# Fitting a two-helix face to a nucleotidyltransferase

The surface this minibinder covers is a patchwork of helices and loops, with aromatic rings, acidic side chains and exposed backbone. It belongs to a nucleotidyltransferase from the Terrabacteria group.

Target sequence: MSEKKRENFSKALRNLEQSQHYQPPYDAVTEAGLVALFQVCMEQSWKAMKATLEEQGFSEAQTGSPRKVIKCAYSAGMIDDEKGWLDALEARNLVTHSYDESVALKLIGLTRTRFIPLFQQLEARLQSDWAL

Starting binder: MTGRERDLQRRGQVIERRVTRPLLAKLERIFRENAGKLSREEKKKIKAALMAQAFAELTEAAGGMTDATPAEQQNVARQAHIQARREMAKVLN

A model of the two together, with the target as the first chain:
């Protein structure tokens, strides 16, 4: 059940990691693509958390919004940086609203320095501590 | 790492060992006594149930550390649960 969600998350993360090969200045298509890769990875990450928590008896995740799922994952020790994850969620919500180039460029930078490490730690934990 | 942090970590390790060892022994006994009779999915469900029980017991035990703040208690429980899951993962399916 959660295996498919974890697989989807890992695929999204591999694609997002490839974005580290693109260098500024970006054309409009590349910039939009880098933002989209983050959005997909962020969505797949919390869905993988949710599916894993539900499968392993953490009922709080069943009705949970992305925010509640992240808080549950932190409480259970699936993730360490609760604030960083909530910041990533806020960033995804922000870019979903409307496109602003300065916001997009900040997001691309934060993705490289902050968010990819968070996703990578989650993947490692799902493959180890949570891989029953 | 501060001396306080080392003390809390050591106490968390004691809590983890006290809670996890009986549950690991139970898991190993179940798998041994039912060798060949449990599907992969049934084994996962049994592990998950014991891990959920471990998390609840570790949280309660950490909550008993009245000299620790709620945030410190939560971190002790979180770290103990991480370690318990690593020990459970060593039990082969």
């Amino acid at each position: 059940m959660s295996e498919k969600k974890r697989e989807n998350f890992s695929k999204a993360l591999r694609n997002l990691e490839q974005s580290q090969h693109y260098q500024p200045p970006y054309d409009a298509v590349t910039e939009a693509g880098l933002v989209a890769l983050f959005q997909v990875c962020m969505e797949q990450s919390w869905k993988a958390m949710k599916a894993t928590l539900e499968e392993q008896g953490f009922s709080e995740a069943q009705t949970g919004s992305p925010r509640k799922v992240i808080k549950c994952a932190y409480s259970a020790g699936m993730i360490d940086d609760e604030k960083g994850w909530l910041d990533a969620l806020e960033a995804r919500n922000l870019v979903t609203h409307s496109y602003d180039e300065s916001v997009a460029l900040k997001l691309i930078g934060l993705t490289r320095t902050r968010f990819i490490p968070l996703f990578q730690q989650l993947e490692a934990r799902l493959q180890s501590d949570w891989a029953l | 790492m501060t001396g306080r942090e080392r003390d809390l970590q050591r106490r968390g390790q004691v809590i983890e060992r006290r809670v996890t060892r009986p549950l690991l022994a139970k898991l190993e006994r179940i798998f041994r006594e039912n060798a060949g009779k449990l599907s992969r999915e049934e084994k996962k469900k049994i592990k998950a149930a014991l891990m959920a029980q471990a998390f609840a017991e570790l949280t309660e035990a950490a909550g008993g550390m009245t000299d620790a703040t709620p945030a410190e208690q939560q971190n002790v429980a979180r770290q103990a649960h991480i370690q318990a899951r690593r020990e459970m993962a060593k039990v082969l399916n």

Binder helix 2 lies against the target's Gln56, Phe58 and terminal Leu132. Helix 3 faces target residues Tyr74 to Asp80, along with Asp129 and Trp130.

All structures and binding changes here are computed, not measured. Each candidate is built from and compared with the reference, the best design so far, initially the starting binder.

## The middle of helix 3

Problem: Would ordering I82N+R85K give me a better binder?

Solution: No, a far worse one is predicted. In the reference, Ile82 rests on target Gly77, while Arg85 lies against target Trp130 and hydrogen-bonds to Gln56 and the Asp129 backbone. Asparagine is more polar than isoleucine, and lysine lacks arginine's branched hydrogen-bonding head. The candidate cannot be placed reliably, and either substitution could be responsible.

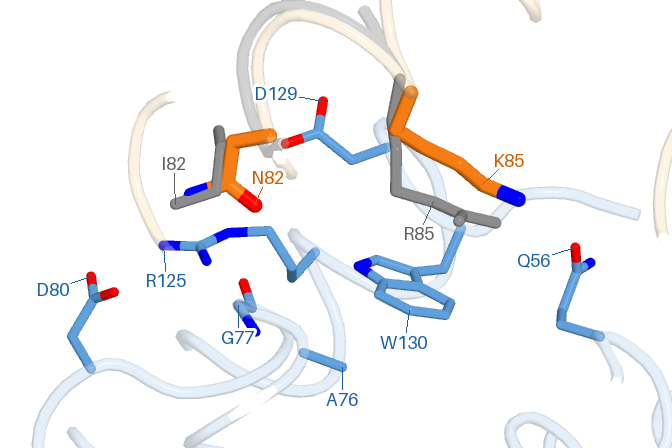
I82N+R85K near target Gln56, Gly77, Asp129 and Trp130, with old side chains gray, new ones orange and target residues blue. These views use one predicted model apiece and draw its polar contacts as dashes; the text follows the consensus of the predictions, so the two can differ.

Problem: Does H81Y strengthen, weaken or preserve binding?

Solution: It strengthens it greatly, by this prediction. Binder His81 touches target Ala76 and Trp130 and hydrogen-bonds to the Ala76 backbone. Tyrosine instead sits against Phe58 and Ala76. Reaching Phe58 with a larger ring plausibly outweighs losing both that hydrogen bond and binder Arg86's salt bridge to Asp129. This candidate becomes the reference.

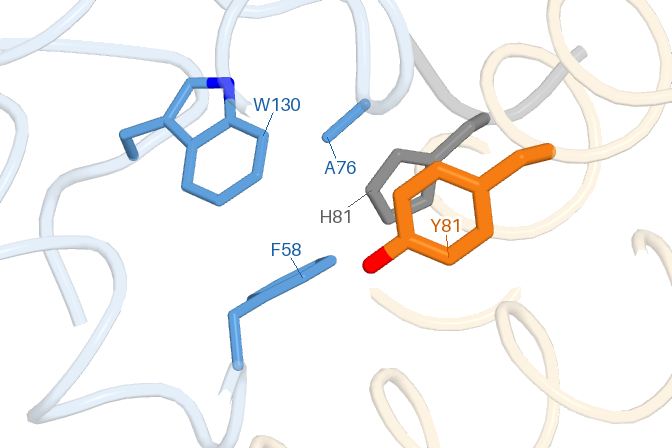
H81Y beside target Phe58, Ala76 and Trp130.

Problem: If R85L were adopted, would it be worth keeping?

Solution: No, predicted binding declines sharply. Leucine touches target Asp129, Trp130 and Leu132 but cannot make arginine's hydrogen bonds. Binder Arg86 regains its salt bridge, while Phe55 and Gln74 lose hold of target Ser75. Nonpolar contact seems a poor replacement for Arg85's polar links.

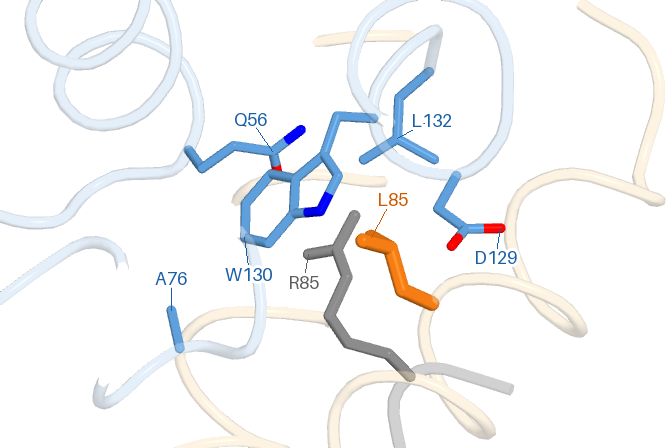
R85L among target Gln56, Asp129, Trp130 and Leu132.

Problem: Does R78L+R85F hurt binding?

Solution: Yes, the predicted damage is large. Binder Arg78 normally hydrogen-bonds to the backbone of target Tyr74 and Ile79 and forms a salt bridge with Asp80. Hydrophobic replacements can supply neither arginine's polar bonds, which may explain why no dependable complex emerges.

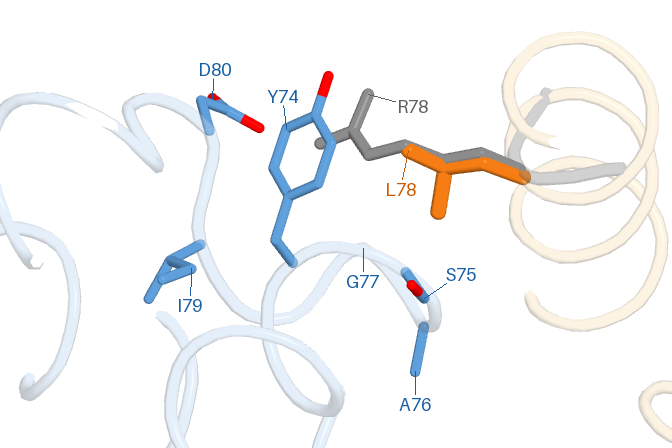
R78L overlaid on the reference pose, near target Tyr74, Ile79 and Asp80.

Problem: Might Y81K bind the target more poorly?

Solution: Yes, much poorer binding is expected. The ring against target Phe58 and Ala76 gives way to a flexible, charged chain. Where this candidate sits is uncertain, but lysine probably suits that nonpolar patch badly.

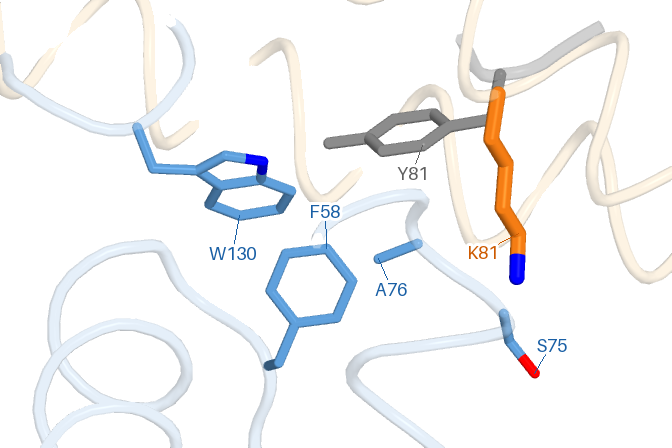
Y81K overlaid on the reference pose, beside target Phe58 and Ala76.

## Around target Ser75 and out to Leu132

Problem: Would F55Y give me a better binder?

Solution: No, a worse one is predicted. Phe55, on binder helix 2, nestles against target Phe58, Ser75 and Ala76. Tyrosine keeps the same partners, so the contacts do not explain the decline. Its hydroxyl may be costly to shield from water.

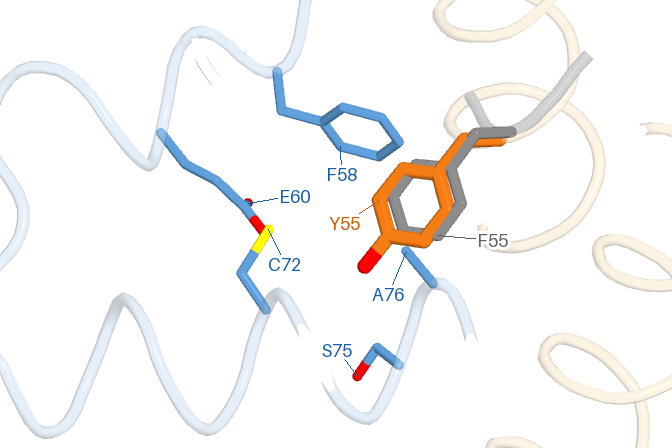
F55Y against target Phe58, Ser75 and Ala76.

Problem: What is the best estimate of how Q74Y+R85N affects binding?

Solution: Computed binding weakens greatly, and the binder's placement is unresolved. In the reference, Gln74 on helix 3 hydrogen-bonds to target Ser75. A bulky ring may disrupt that bond, and asparagine is probably too short to span Arg85's partners.

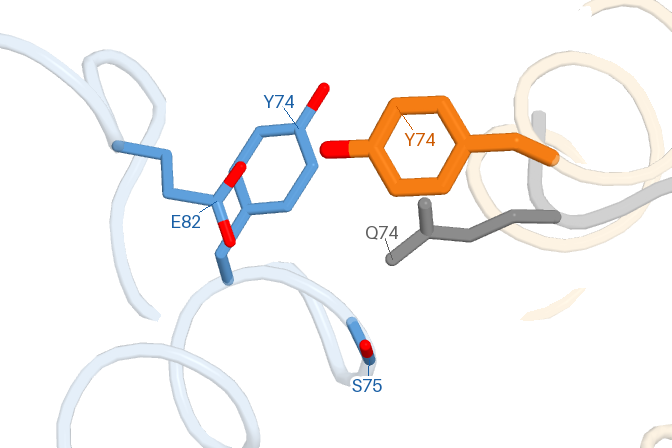
Q74Y overlaid on the reference pose, near target Tyr74 and Ser75.

Problem: Would K44V+F55Q be worth keeping?

Solution: No, modelled binding falls steeply, with no trustworthy arrangement on the target. Lys44, on binder helix 2, touches target Leu132 and hydrogen-bonds to its backbone. Valine's side chain cannot make that bond, and glutamine replaces Phe55's ring with a polar amide. Either loss could matter.

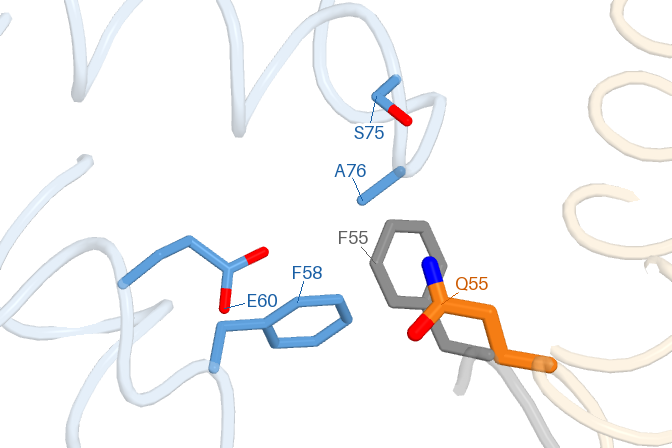
F55Q near target Phe58, Ser75 and Ala76.

Problem: Does K44R+R85W hurt binding?

Solution: Yes, severely, according to the prediction. Arginine preserves the charge near target Leu132, whereas tryptophan cannot reproduce Arg85's hydrogen-bonding pattern. Given R85L, position 85 is the likelier culprit, though there is no reliable structure to inspect.

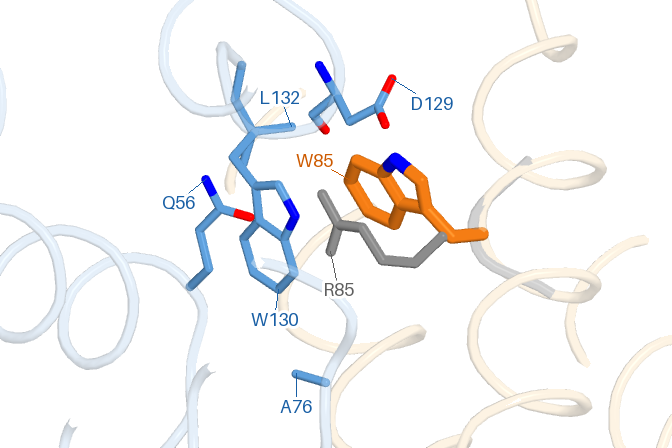
R85W overlaid on the reference pose, among target Gln56, Asp129 and Trp130.

Problem: Might K44E+F55I bind more poorly?

Solution: Yes, far poorer binding is expected, and no clear docking position emerges. Glutamate reverses the charge beside target Leu132, near acidic Glu55, while isoleucine removes the flat ring facing target Phe58. Repulsion and poorer fit are both plausible.

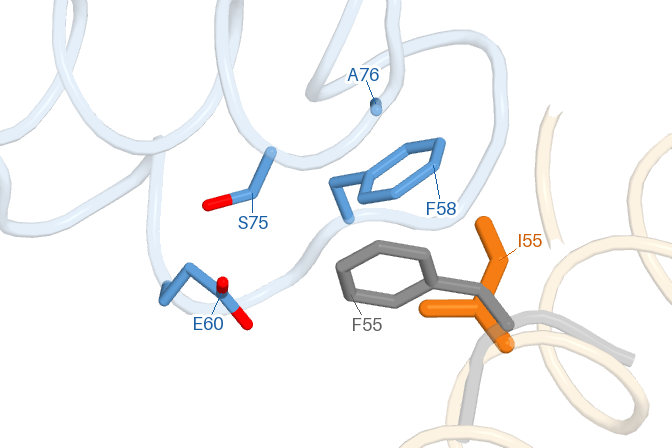
F55I overlaid on the reference pose, beside target Phe58, Ser75 and Ala76.

Problem: Would ordering Q74F+R78D improve on the reference?

Solution: No, it is predicted to be far worse. Phenylalanine cannot supply Gln74's hydrogen bond to target Ser75, and aspartate puts a negative charge where Arg78 pairs with target Asp80. Repulsion is a reasonable guess, although the bound geometry is uncertain.

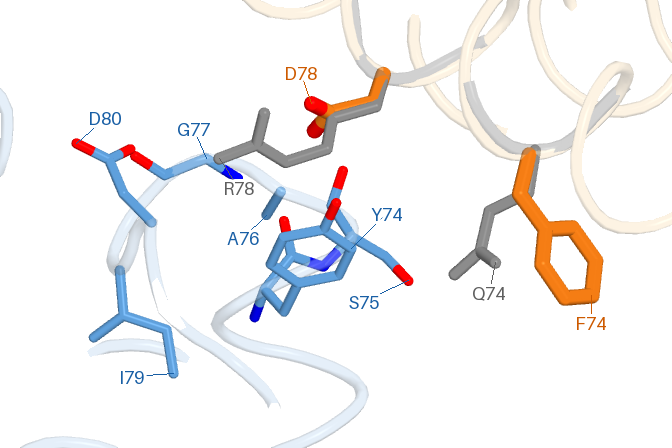
Q74F+R78D overlaid on the reference pose, near target Tyr74, Ser75 and Asp80.

## Helix 2 along target Glu55 to Glu60

Problem: Does A48F+A52K strengthen, weaken or preserve binding?

Solution: It strengthens it, by this computed estimate. Binder Ala48 touches only target Gln56, whereas phenylalanine also reaches Glu55 and Leu132. Lys52 merely grazes target Gly57, where alanine rested. Binder Lys47 and Arg85 gain contact with Leu132 as Lys44 stops leaning on it. The ring's wider coverage may explain the gain, but neither substitution is tested alone. Both enter the reference.

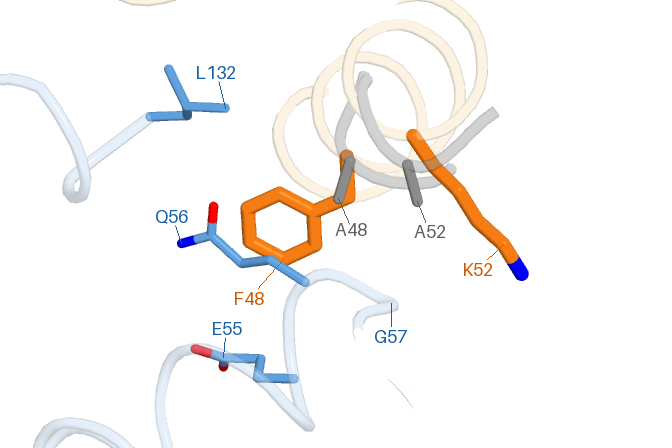
A48F+A52K along target Glu55, Gln56, Gly57 and Leu132.

Problem: If K47L+E60A were adopted, would it be worth keeping?

Solution: Yes, predicted binding improves. The substituted sites do not show why: Leu47 only brushes target Leu132, giving up lysine's backbone hydrogen bond, and binder position 60 has no lasting target contact before or after. The benefit may be indirect, since binder Lys52 now meets target Phe58 and forms a salt bridge with the target's own Glu60. Binder Lys44 also returns to Leu132, though Phe55 leaves target Ala76. Both substitutions carry forward.

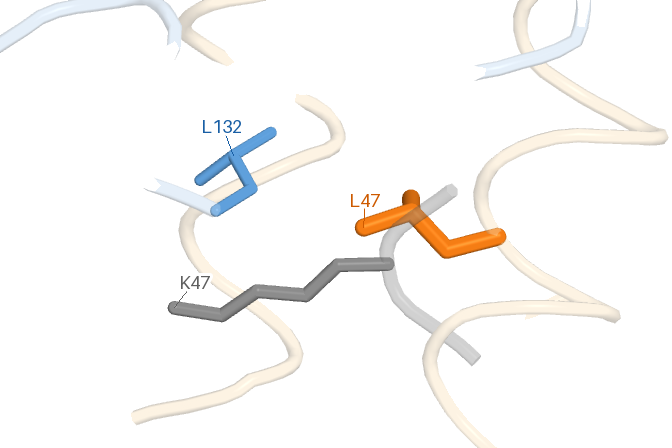
K47L beside target Leu132.

Problem: Does K52W+F55M hurt binding?

Solution: Yes, modelled binding suffers badly. Trp52 touches target Phe58 and Glu60 but has no charge for the salt bridge. Met55 contacts target Ser75 and Ala76 but misses Phe58. Losing an ion pair and an aromatic contact together probably accounts for the drop.

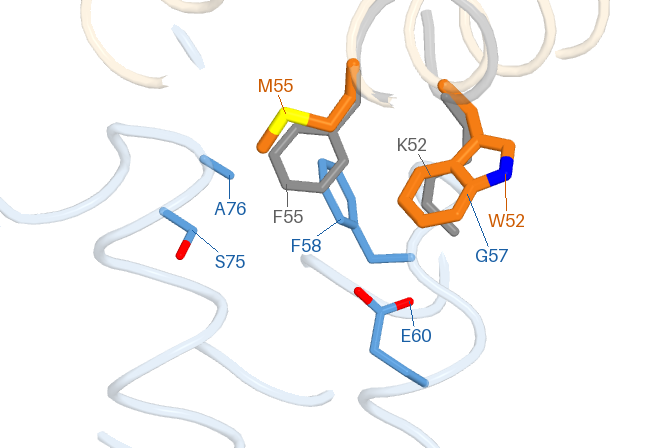
K52W+F55M near target Phe58, Glu60, Ser75 and Ala76.

## Contacts at target Leu132 and Phe58

Problem: Might A89Y bind more poorly?

Solution: Yes, poorer binding is expected. On helix 3, tyrosine keeps alanine's contact with target Leu132 and adds a hydrogen bond to Gln56. However, binder Met51 loses Leu132, and Lys52 leaves target Gly57 and Phe58. The larger side chain may nudge helix 2 out of place.

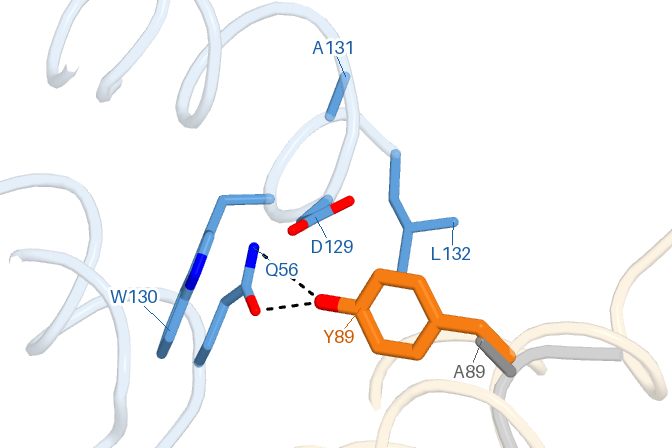
A89Y near target Gln56, Trp130 and Leu132.

Problem: Would K44R+Y81L give me a better binder?

Solution: No, a worse one is predicted. Arg44 gains a salt bridge to target Glu55 and a hydrogen bond to the Leu132 backbone. Leu81 keeps target Ala76 but loses Phe58, and binder Lys52 loses its contacts, salt bridge included. These losses appear to outweigh the gains.

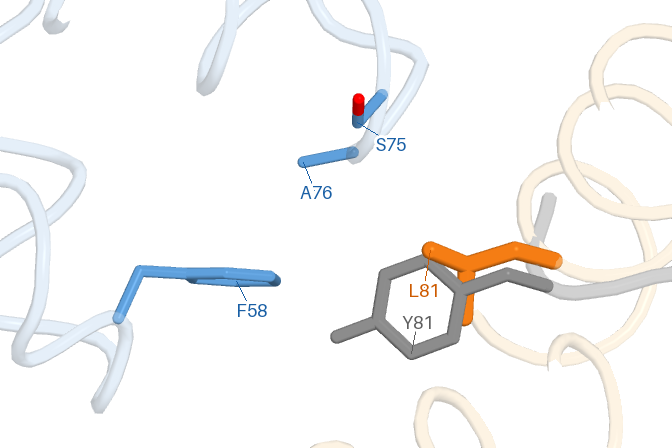
Y81L beside target Phe58, Ser75 and Ala76.

## What this surface asks of a binder

The best design combines H81Y+A48F+A52K+K47L+E60A and is predicted to bind far better than the start, with a confidently modelled interface.

Final sequence: MTGRERDLQRRGQVIERRVTRPLLAKLERIFRENAGKLSREEKKKILFALMKQAFAELTAAAGGMTDATPAEQQNVARQAYIQARREMAKVLN

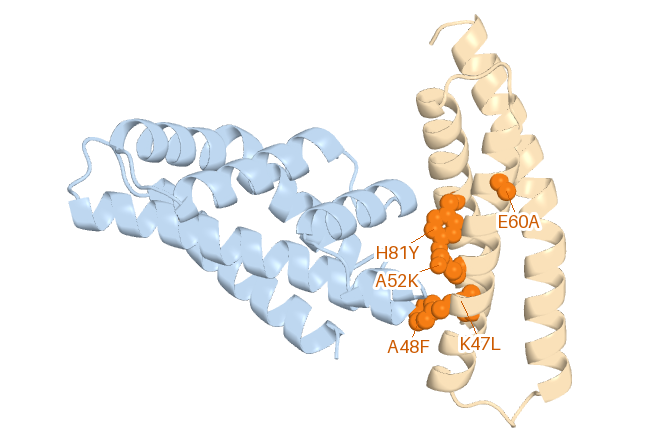
The final complex, with the target pale blue, the binder pale orange and side chains that differ from the start as orange spheres.

On helix 3, the predictions favor arginines at 78 and 85, where they bond to exposed target backbone and to Asp80 and Gln56 respectively. The evidence is firmer for Arg85, since Arg78 only changes alongside another residue. Against target Phe58 they favor aromatic rings: tyrosine at binder position 81 and phenylalanine at 55.

Elsewhere on helix 2, they favor a broad hydrophobic side chain at 48, reaching target Leu132, and a positive charge at 52, near target Glu60, accompanied by binder Leu47 and Ala60. These preferences come from paired substitutions, so individual credit remains uncertain.

The predictions argue against removing either arginine, putting lysine at 81, replacing Phe55 even with tyrosine, or enlarging Ala89 to a bulky ring. An added hydrogen bond or salt bridge has to be weighed against the contacts that disappear around it.